Target, a DUF2116 family Zn-ribbon domain-containing protein from Pedobacter: MNTNQYHLISDNCAFCNKPLHGRSDQRFCNDTCRNTYNRNIRKAERVPPHQNSKQIFEILKKNYEILKKNSHPGVIVDHNRHQHYAIDDFYATGINTKFITSIHIDEAGDSWNCVFDRGYYMDFEQVIVKDFPEQTDIF

Starting design, a 67-residue minibinder with three helices: QPPFMSQEEQRKLNRSLKRIFERYEAGASDEEIADRLRELLREVSPYAASGNPGVRLRYQLYAGLAQ

The starting design covers a largely hydrophobic target patch formed by Ile56, Phe57, Leu60 and Phe116. Nearby lie the target's Thr101 to Ile103 strand and its charged Glu45, Glu58 and Lys61. All mutations are in the binder. Every structure and binding effect here is computed rather than measured.

Problem 1. In binder helix 1, Lys18 contacts target Phe116 and Thr136, and Phe21 contacts target Phe57, Lys61 and Phe116. In helix 3, Gly54 grazes target Ile103. True or false: K18A+F21Y+G54N would cost the binder some predicted binding.

Solution. False; predicted binding rises greatly, and this candidate becomes the running best. The binder repositions, with Ala18 and Tyr21 keeping their predecessors' partners. Its Asn54 rests against target Ile103 and hydrogen-bonds to that residue's backbone. This link to the strand plausibly helps, though no mutation is tested alone.

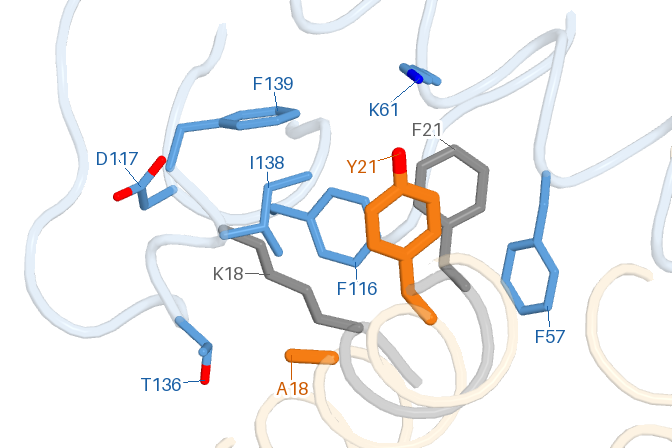
F21Y and K18A near target Phe57, Lys61, Phe116 and Thr136, with old side chains gray, new ones orange and target residues blue. Each close-up shows one of several predicted models, with close polar atoms joined by dashes; the text counts only contacts that most of the models share.

Problem 2. Binder Ser45 in helix 2 meets target Asn40. In helix 3, Leu57 lies against target Ile100, Thr101 and Ile103, and Tyr62 brushes target His50. Pick the word for the predicted binding of S45E+L57H+Y62A: stronger or weaker?

Solution. Much weaker, so the running best stays. No reliable complex emerges, leaving no contacts to explain the loss. Removing the large tyrosine might loosen the binder's own fold.

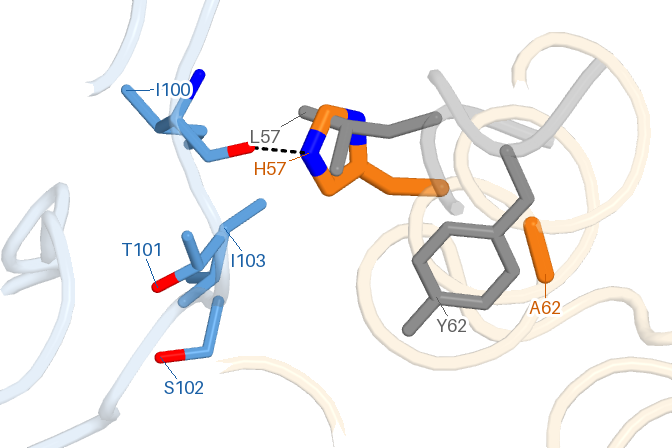
L57H and Y62A, with target Ile100, Thr101, Ser102 and Ile103.

Problem 3. Binder Leu17 in helix 1 touches target Phe57, Thr101 and Phe116. In helix 3, Leu57 lies along the target strand, and Gly64's backbone hydrogen-bonds to target His50. If I introduce L17F+L57H+G64A, does predicted binding go down?

Solution. No, it goes up, and all three mutations are carried forward. In an adjusted pose, binder Phe17 also reaches target Leu60, His57 hydrogen-bonds to the backbone of target Ile100, and Ala64 skims target Val47 and Ile56. The aromatic ring probably fills the hydrophobic patch more fully. L57H also appeared in the previous candidate, so it is not ruinous in every setting.

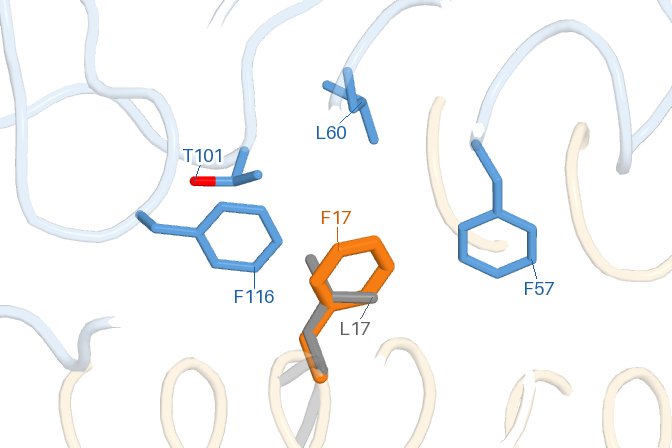
L17F overlaid among target Phe57, Leu60, Thr101 and Phe116.

Problem 4. The binder's terminal Gln1 grazes target Cys16, and Ala18 sits against target Phe116 and Thr136. Leu61 in helix 3 lightly touches target Ile56, Leu60, Ile100 and Thr101. I'm deciding whether to order Q1V+A18P+L61A. Is it expected to bind better or worse than the running best?

Solution. Far worse, and it is set aside. Its placement is uncertain, but proline may disrupt helix 1 at the interface, while alanine at 61 removes hydrophobic bulk.

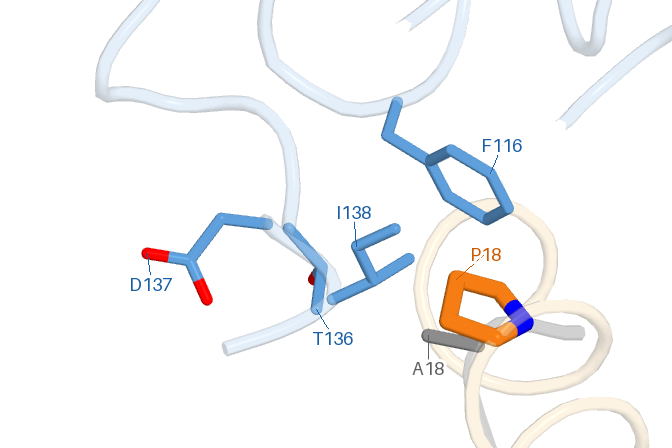
A18P overlaid beside target Phe116, Thr136 and Ile138.

Problem 5. Binder Ala48 in helix 2 skims target Asn40, Ile41 and Ala44. In helix 3, Pro53 grazes target Ile103, and Leu65 presses against target Ser53, Ile56 and Phe57. Report the expected binding outcome of A48S+P53K+L65N relative to the running best.

Solution. Likely severely impaired, so nothing is kept. Without a dependable pose the cause is conjecture, but polar asparagine seems poorly suited to the greasy surface that leucine covers.

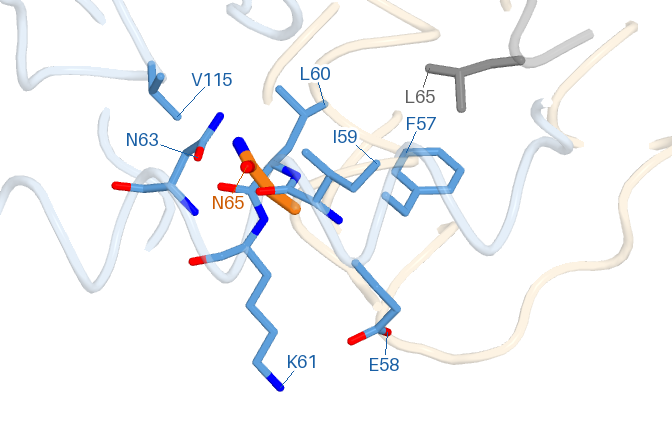
L65N overlaid near target Phe57, Leu60 and Lys61.

Problem 6. Binder Ile33 in helix 2 contacts target Phe57. Binder Leu61 and Ala64 make only glancing contacts, both including target Ile56. True or false: I33V+L61I+A64L would cost predicted binding.

Solution. True, much is lost, and the running best stands. Binder Val33 still meets target Phe57, Ile61 contacts target Ile56 and Phe99, and Leu64 also leans on target Ile56. However, the binder moves and its Ala18 leaves target Phe116. Reshaping this face of helix 3 may gain local packing at the expense of overall fit.

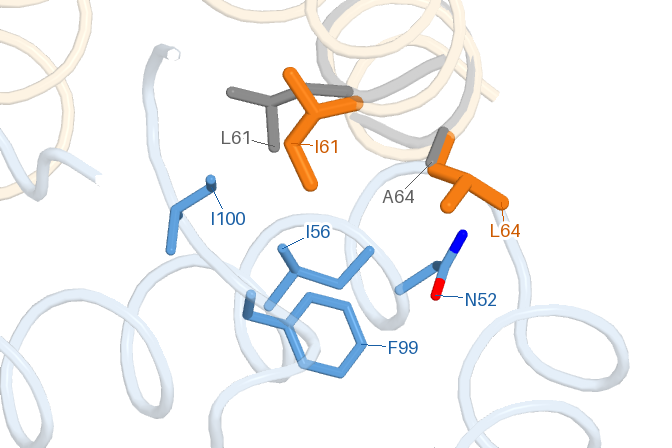
L61I and A64L overlaid near target Asn52, Ile56, Phe99 and Ile100.

Problem 7. In binder helix 1, Asn14 hydrogen-bonds to target Gln135 and Arg15 brushes target Thr136. Binder Leu65 covers target Ser53, Ile56 and Phe57. Pick the word for the predicted binding of N14L+R15Y+L65W: stronger or weaker?

Solution. Far weaker, and the candidate is dropped with no trustworthy structure to inspect. Leucine cannot make asparagine's side-chain hydrogen bond, and tryptophan may be too large for position 65; either could contribute.

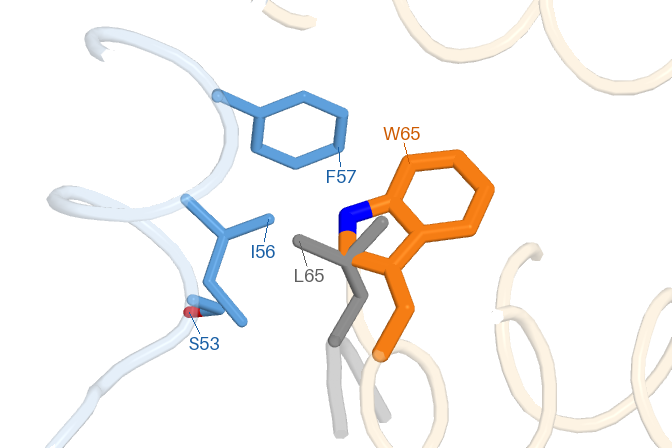
L65W overlaid beside target Ser53, Ile56 and Phe57.

Problem 8. Pro2 in the binder's opening loop contacts target Phe15, and binder Phe17 occupies the hydrophobic patch. Ala49 in helix 2 touches target Tyr37 and Ile41, while its backbone hydrogen-bonds to target Asn40. If I introduce P2L+F17M+A49S, does predicted binding go down?

Solution. Yes, it drops sharply, leaving the running best unchanged. In the altered pose, binder Leu2 and Ser49 merely graze target Met1 and Phe15, respectively. Binder Met17 keeps target Phe57 but loses Leu60, Thr101 and Phe116, suggesting that a flexible chain fills this space less well than a ring.

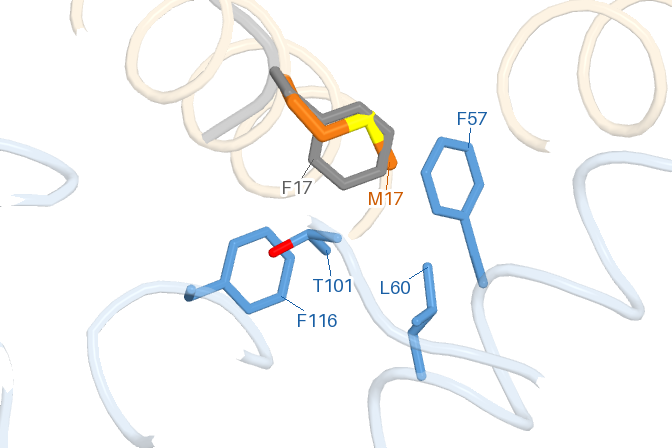
F17M overlaid among target Phe57, Leu60, Thr101 and Phe116.

Problem 9. Binder Tyr21 lies against target Phe57, Lys61, Phe116 and Ile138. In helix 3, Tyr59 contacts target Ala44 and Glu45, and Gln60 hydrogen-bonds to the target backbone at Lys43 and Arg46. Before I order Y21D+Y59R+Q60E, should I expect better or worse binding than the running best?

Solution. Much worse, so it is discarded. The binder shifts, and its Arg59 and Glu60 hold no lasting contact. Its Asp21 forms a salt bridge with target Lys61 and retains target Phe116, but loses Phe57 and Ile138. A charge pair probably cannot replace the aromatic packing, although the other mutations may share responsibility.

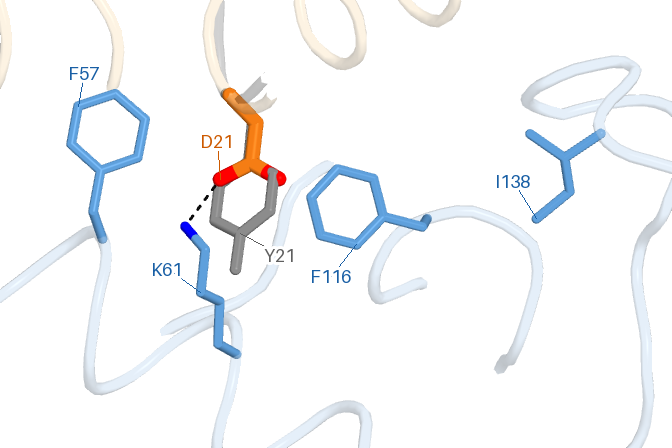
Y21D with target Phe57, Lys61, Phe116 and Ile138.

Problem 10. Binder Gln1 brushes target Cys16, Tyr59 contacts target Ala44 and Glu45, and Ala63 in helix 3 skims target Val47. Report the expected binding outcome of Q1H+Y59L+A63G relative to the running best.

Solution. Likely comparable, and the mutations are not adopted. None of the new residues touches the target steadily, so the old contacts appear dispensable. This points toward Y21D or Q60E in the previous loss, without clearing arginine at 59.

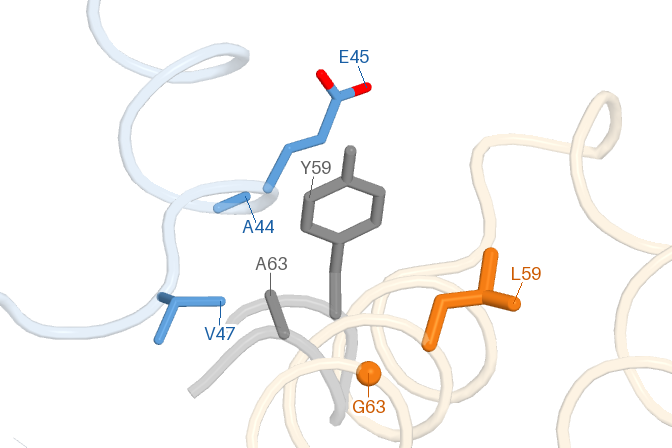
Y59L and A63G with target Ala44, Glu45 and Val47.

Problem 11. Binder Ala49 engages target Tyr37, Asn40 and Ile41. In helix 3, Arg58 grazes target Thr101 and Ser102, and Leu65 covers target Ser53, Ile56 and Phe57. True or false: A49P+R58Q+L65M would cost predicted binding.

Solution. False; predicted binding improves, making this the running best. The binder resettles, with Pro49 brushing target Ala14 and Arg27, Gln58 brushing target Thr101, and Met65 keeping leucine's partners. Binder Ile20 regains target Phe57, and His57 gains target Ile103. Pliable, hydrophobic methionine may permit a closer fit, but the contacts do not single out a cause.

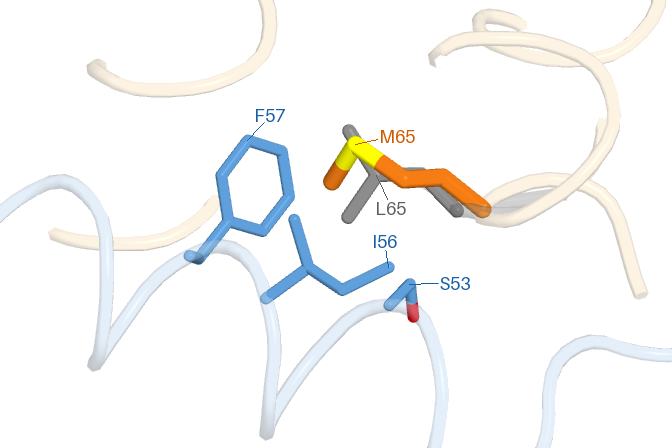
L65M overlaid beside target Ser53, Ile56 and Phe57.

Problem 12. Binder Arg15 lightly touches target Thr136, while Leu41 and Ala48 in helix 2 graze target Ala44 and Tyr37, respectively. Pick the word for the predicted binding of R15K+L41R+A48S: stronger or weaker?

Solution. Neither; it is about equal, and the running best stays. As the pose changes, binder Lys15 meets target Ile138, while binder Arg41 and Ser48 find no steady partner. These positions seem peripheral, which makes A48S a less likely cause of the loss in Problem 5.

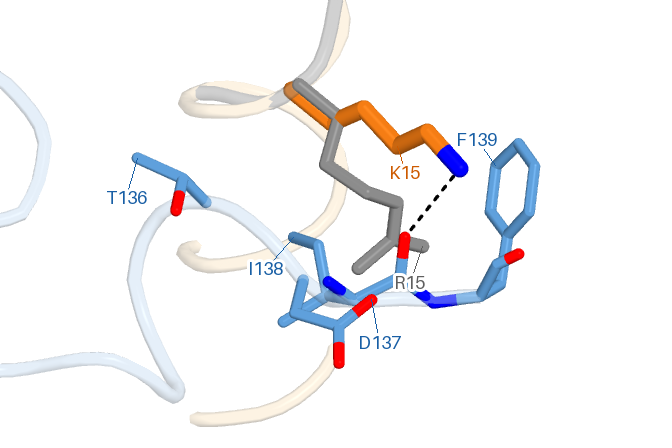
R15K near target Thr136, Asp137, Ile138 and Phe139.

Problem 13. Binder Pro2 now has no steady target contact. In helix 2, Leu37 skims target Ser53, while Arg38 lies against target Glu45 and hydrogen-bonds to the backbone of target Val47. If I introduce P2E+L37I+R38A, does predicted binding go down?

Solution. No, it holds about steady, though nothing is carried forward. Binder Glu2 and Ala38 are unengaged, and Ile37 grazes target Ser53 and Phe57. A shift lets the backbones of binder Met65 and Gln67 hydrogen-bond to target Ser53 and Asn52, perhaps offsetting the lost arginine.

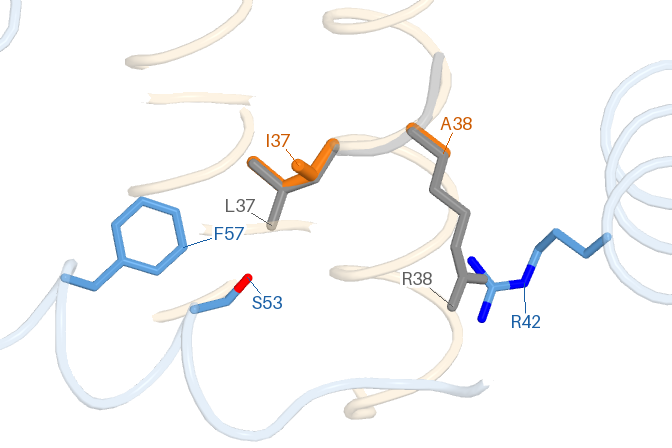
R38A and L37I overlaid, with target Arg42, Ser53 and Phe57.

Problem 14. Phe4 in the binder's opening loop has no steady partner, Arg38 engages target Glu45 and Val47, and binder Ala64 brushes target Asn52 and Ile56. I'm considering ordering F4W+R38V+A64P. Is it predicted to bind better or worse than the running best?

Solution. Far worse, and it is rejected. No convincing pose is available to show why. Since losing Arg38 was tolerated, proline distorting helix 3 is a reasonable suspect, although valine also favors helices less than alanine does.

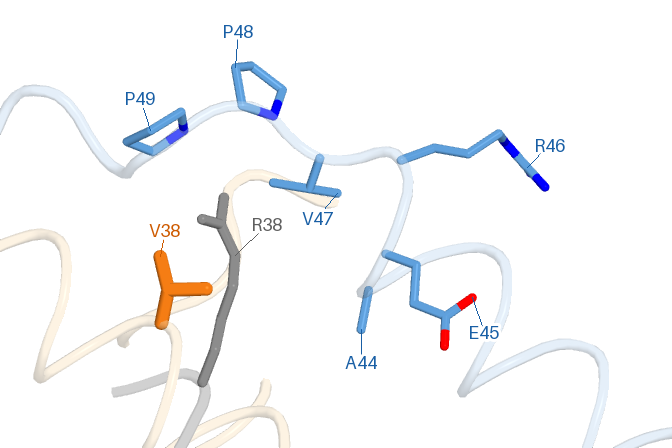
R38V near target Glu45, Val47 and Pro49.

Problem 15. In binder helix 1, Phe17 contacts target Phe57, Leu60, Thr101 and Phe116, and the binder's Ile20 adjoins target Phe57. Arg42 in helix 2 forms a salt bridge with target Glu45. Report the expected binding outcome of F17H+I20F+R42K relative to the running best.

Solution. Likely greatly impaired, so the running best remains. In the displaced binder, His17 touches target Thr101 and Phe139, while binder Phe20 and Lys42 lack steady contacts. Binder Asn14 also loses its bond to target Gln135. A more polar ring at 17 and extra bulk at 20 may unseat helix 1.

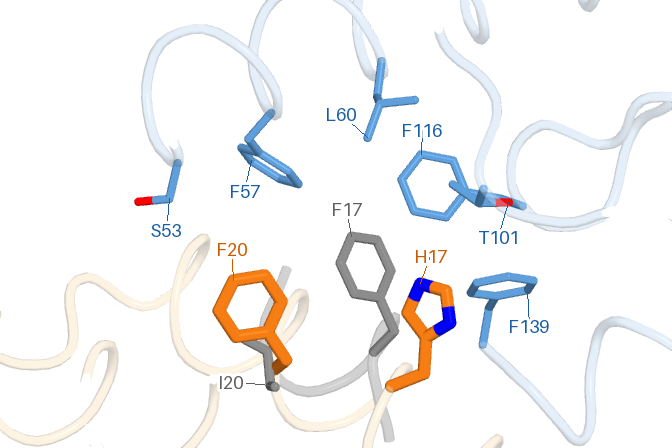
F17H and I20F with target Phe57, Leu60, Thr101, Phe116 and Phe139.

Problem 16. Binder Glu25 in helix 1 forms a salt bridge with target Lys61 but sits near the like-charged target Glu58. Binder Phe4 is unengaged, and Ala48 grazes target Tyr37. True or false: F4M+E25A+A48V would cost predicted binding.

Solution. False; predicted binding is about the same, and the running best is kept. None of the new residues holds a target contact, though after a shift binder Gln58 hydrogen-bonds to the backbone of target Thr101. Removing the glutamate eliminates both an attraction and a repulsion, which may roughly cancel.

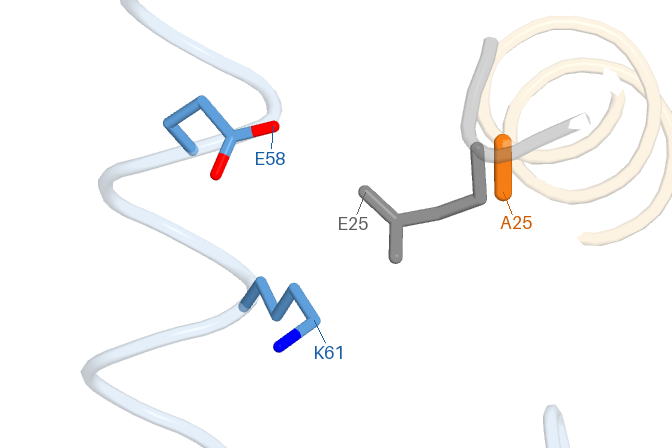
E25A with target Glu58 and Lys61.

The best design overall carries L17F+K18A+F21Y+A49P+G54N+L57H+R58Q+G64A+L65M and is predicted to bind far better than the start.

Final sequence: QPPFMSQEEQRKLNRSFARIYERYEAGASDEEIADRLRELLREVSPYAPSGNPNVRHQYQLYAAMAQ

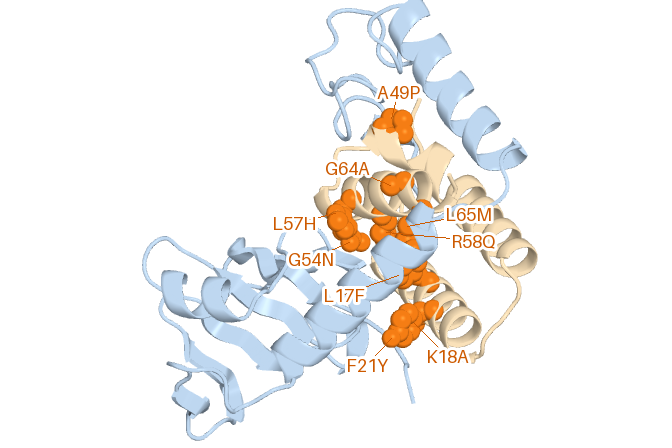
The whole final complex, with the target pale blue, the binder pale orange and side chains that differ from the start as orange spheres.

The predictions favor a binder that surrounds target Phe57 and its hydrophobic neighbors with phenylalanine at 17, tyrosine at 21 and 24, isoleucine at 20 and a medium-sized nonpolar chain, such as methionine, at 65. Alanine suits binder positions 18 and 64. Around this core they favor hydrogen bonds from binder Asn54 and His57 to the target backbone at Ile103 and Ile100, and from binder Asn14 to target Gln135. Binder positions 25, 37, 41 and 48 appear more forgiving.

Because the mutations come in groups, individual preferences remain inferences. With that caution, the predictions disfavor methionine or histidine at binder position 17, aspartate at 21, asparagine or tryptophan at 65, reshaping Leu61, added bulk at 64, and proline at 18 or 64.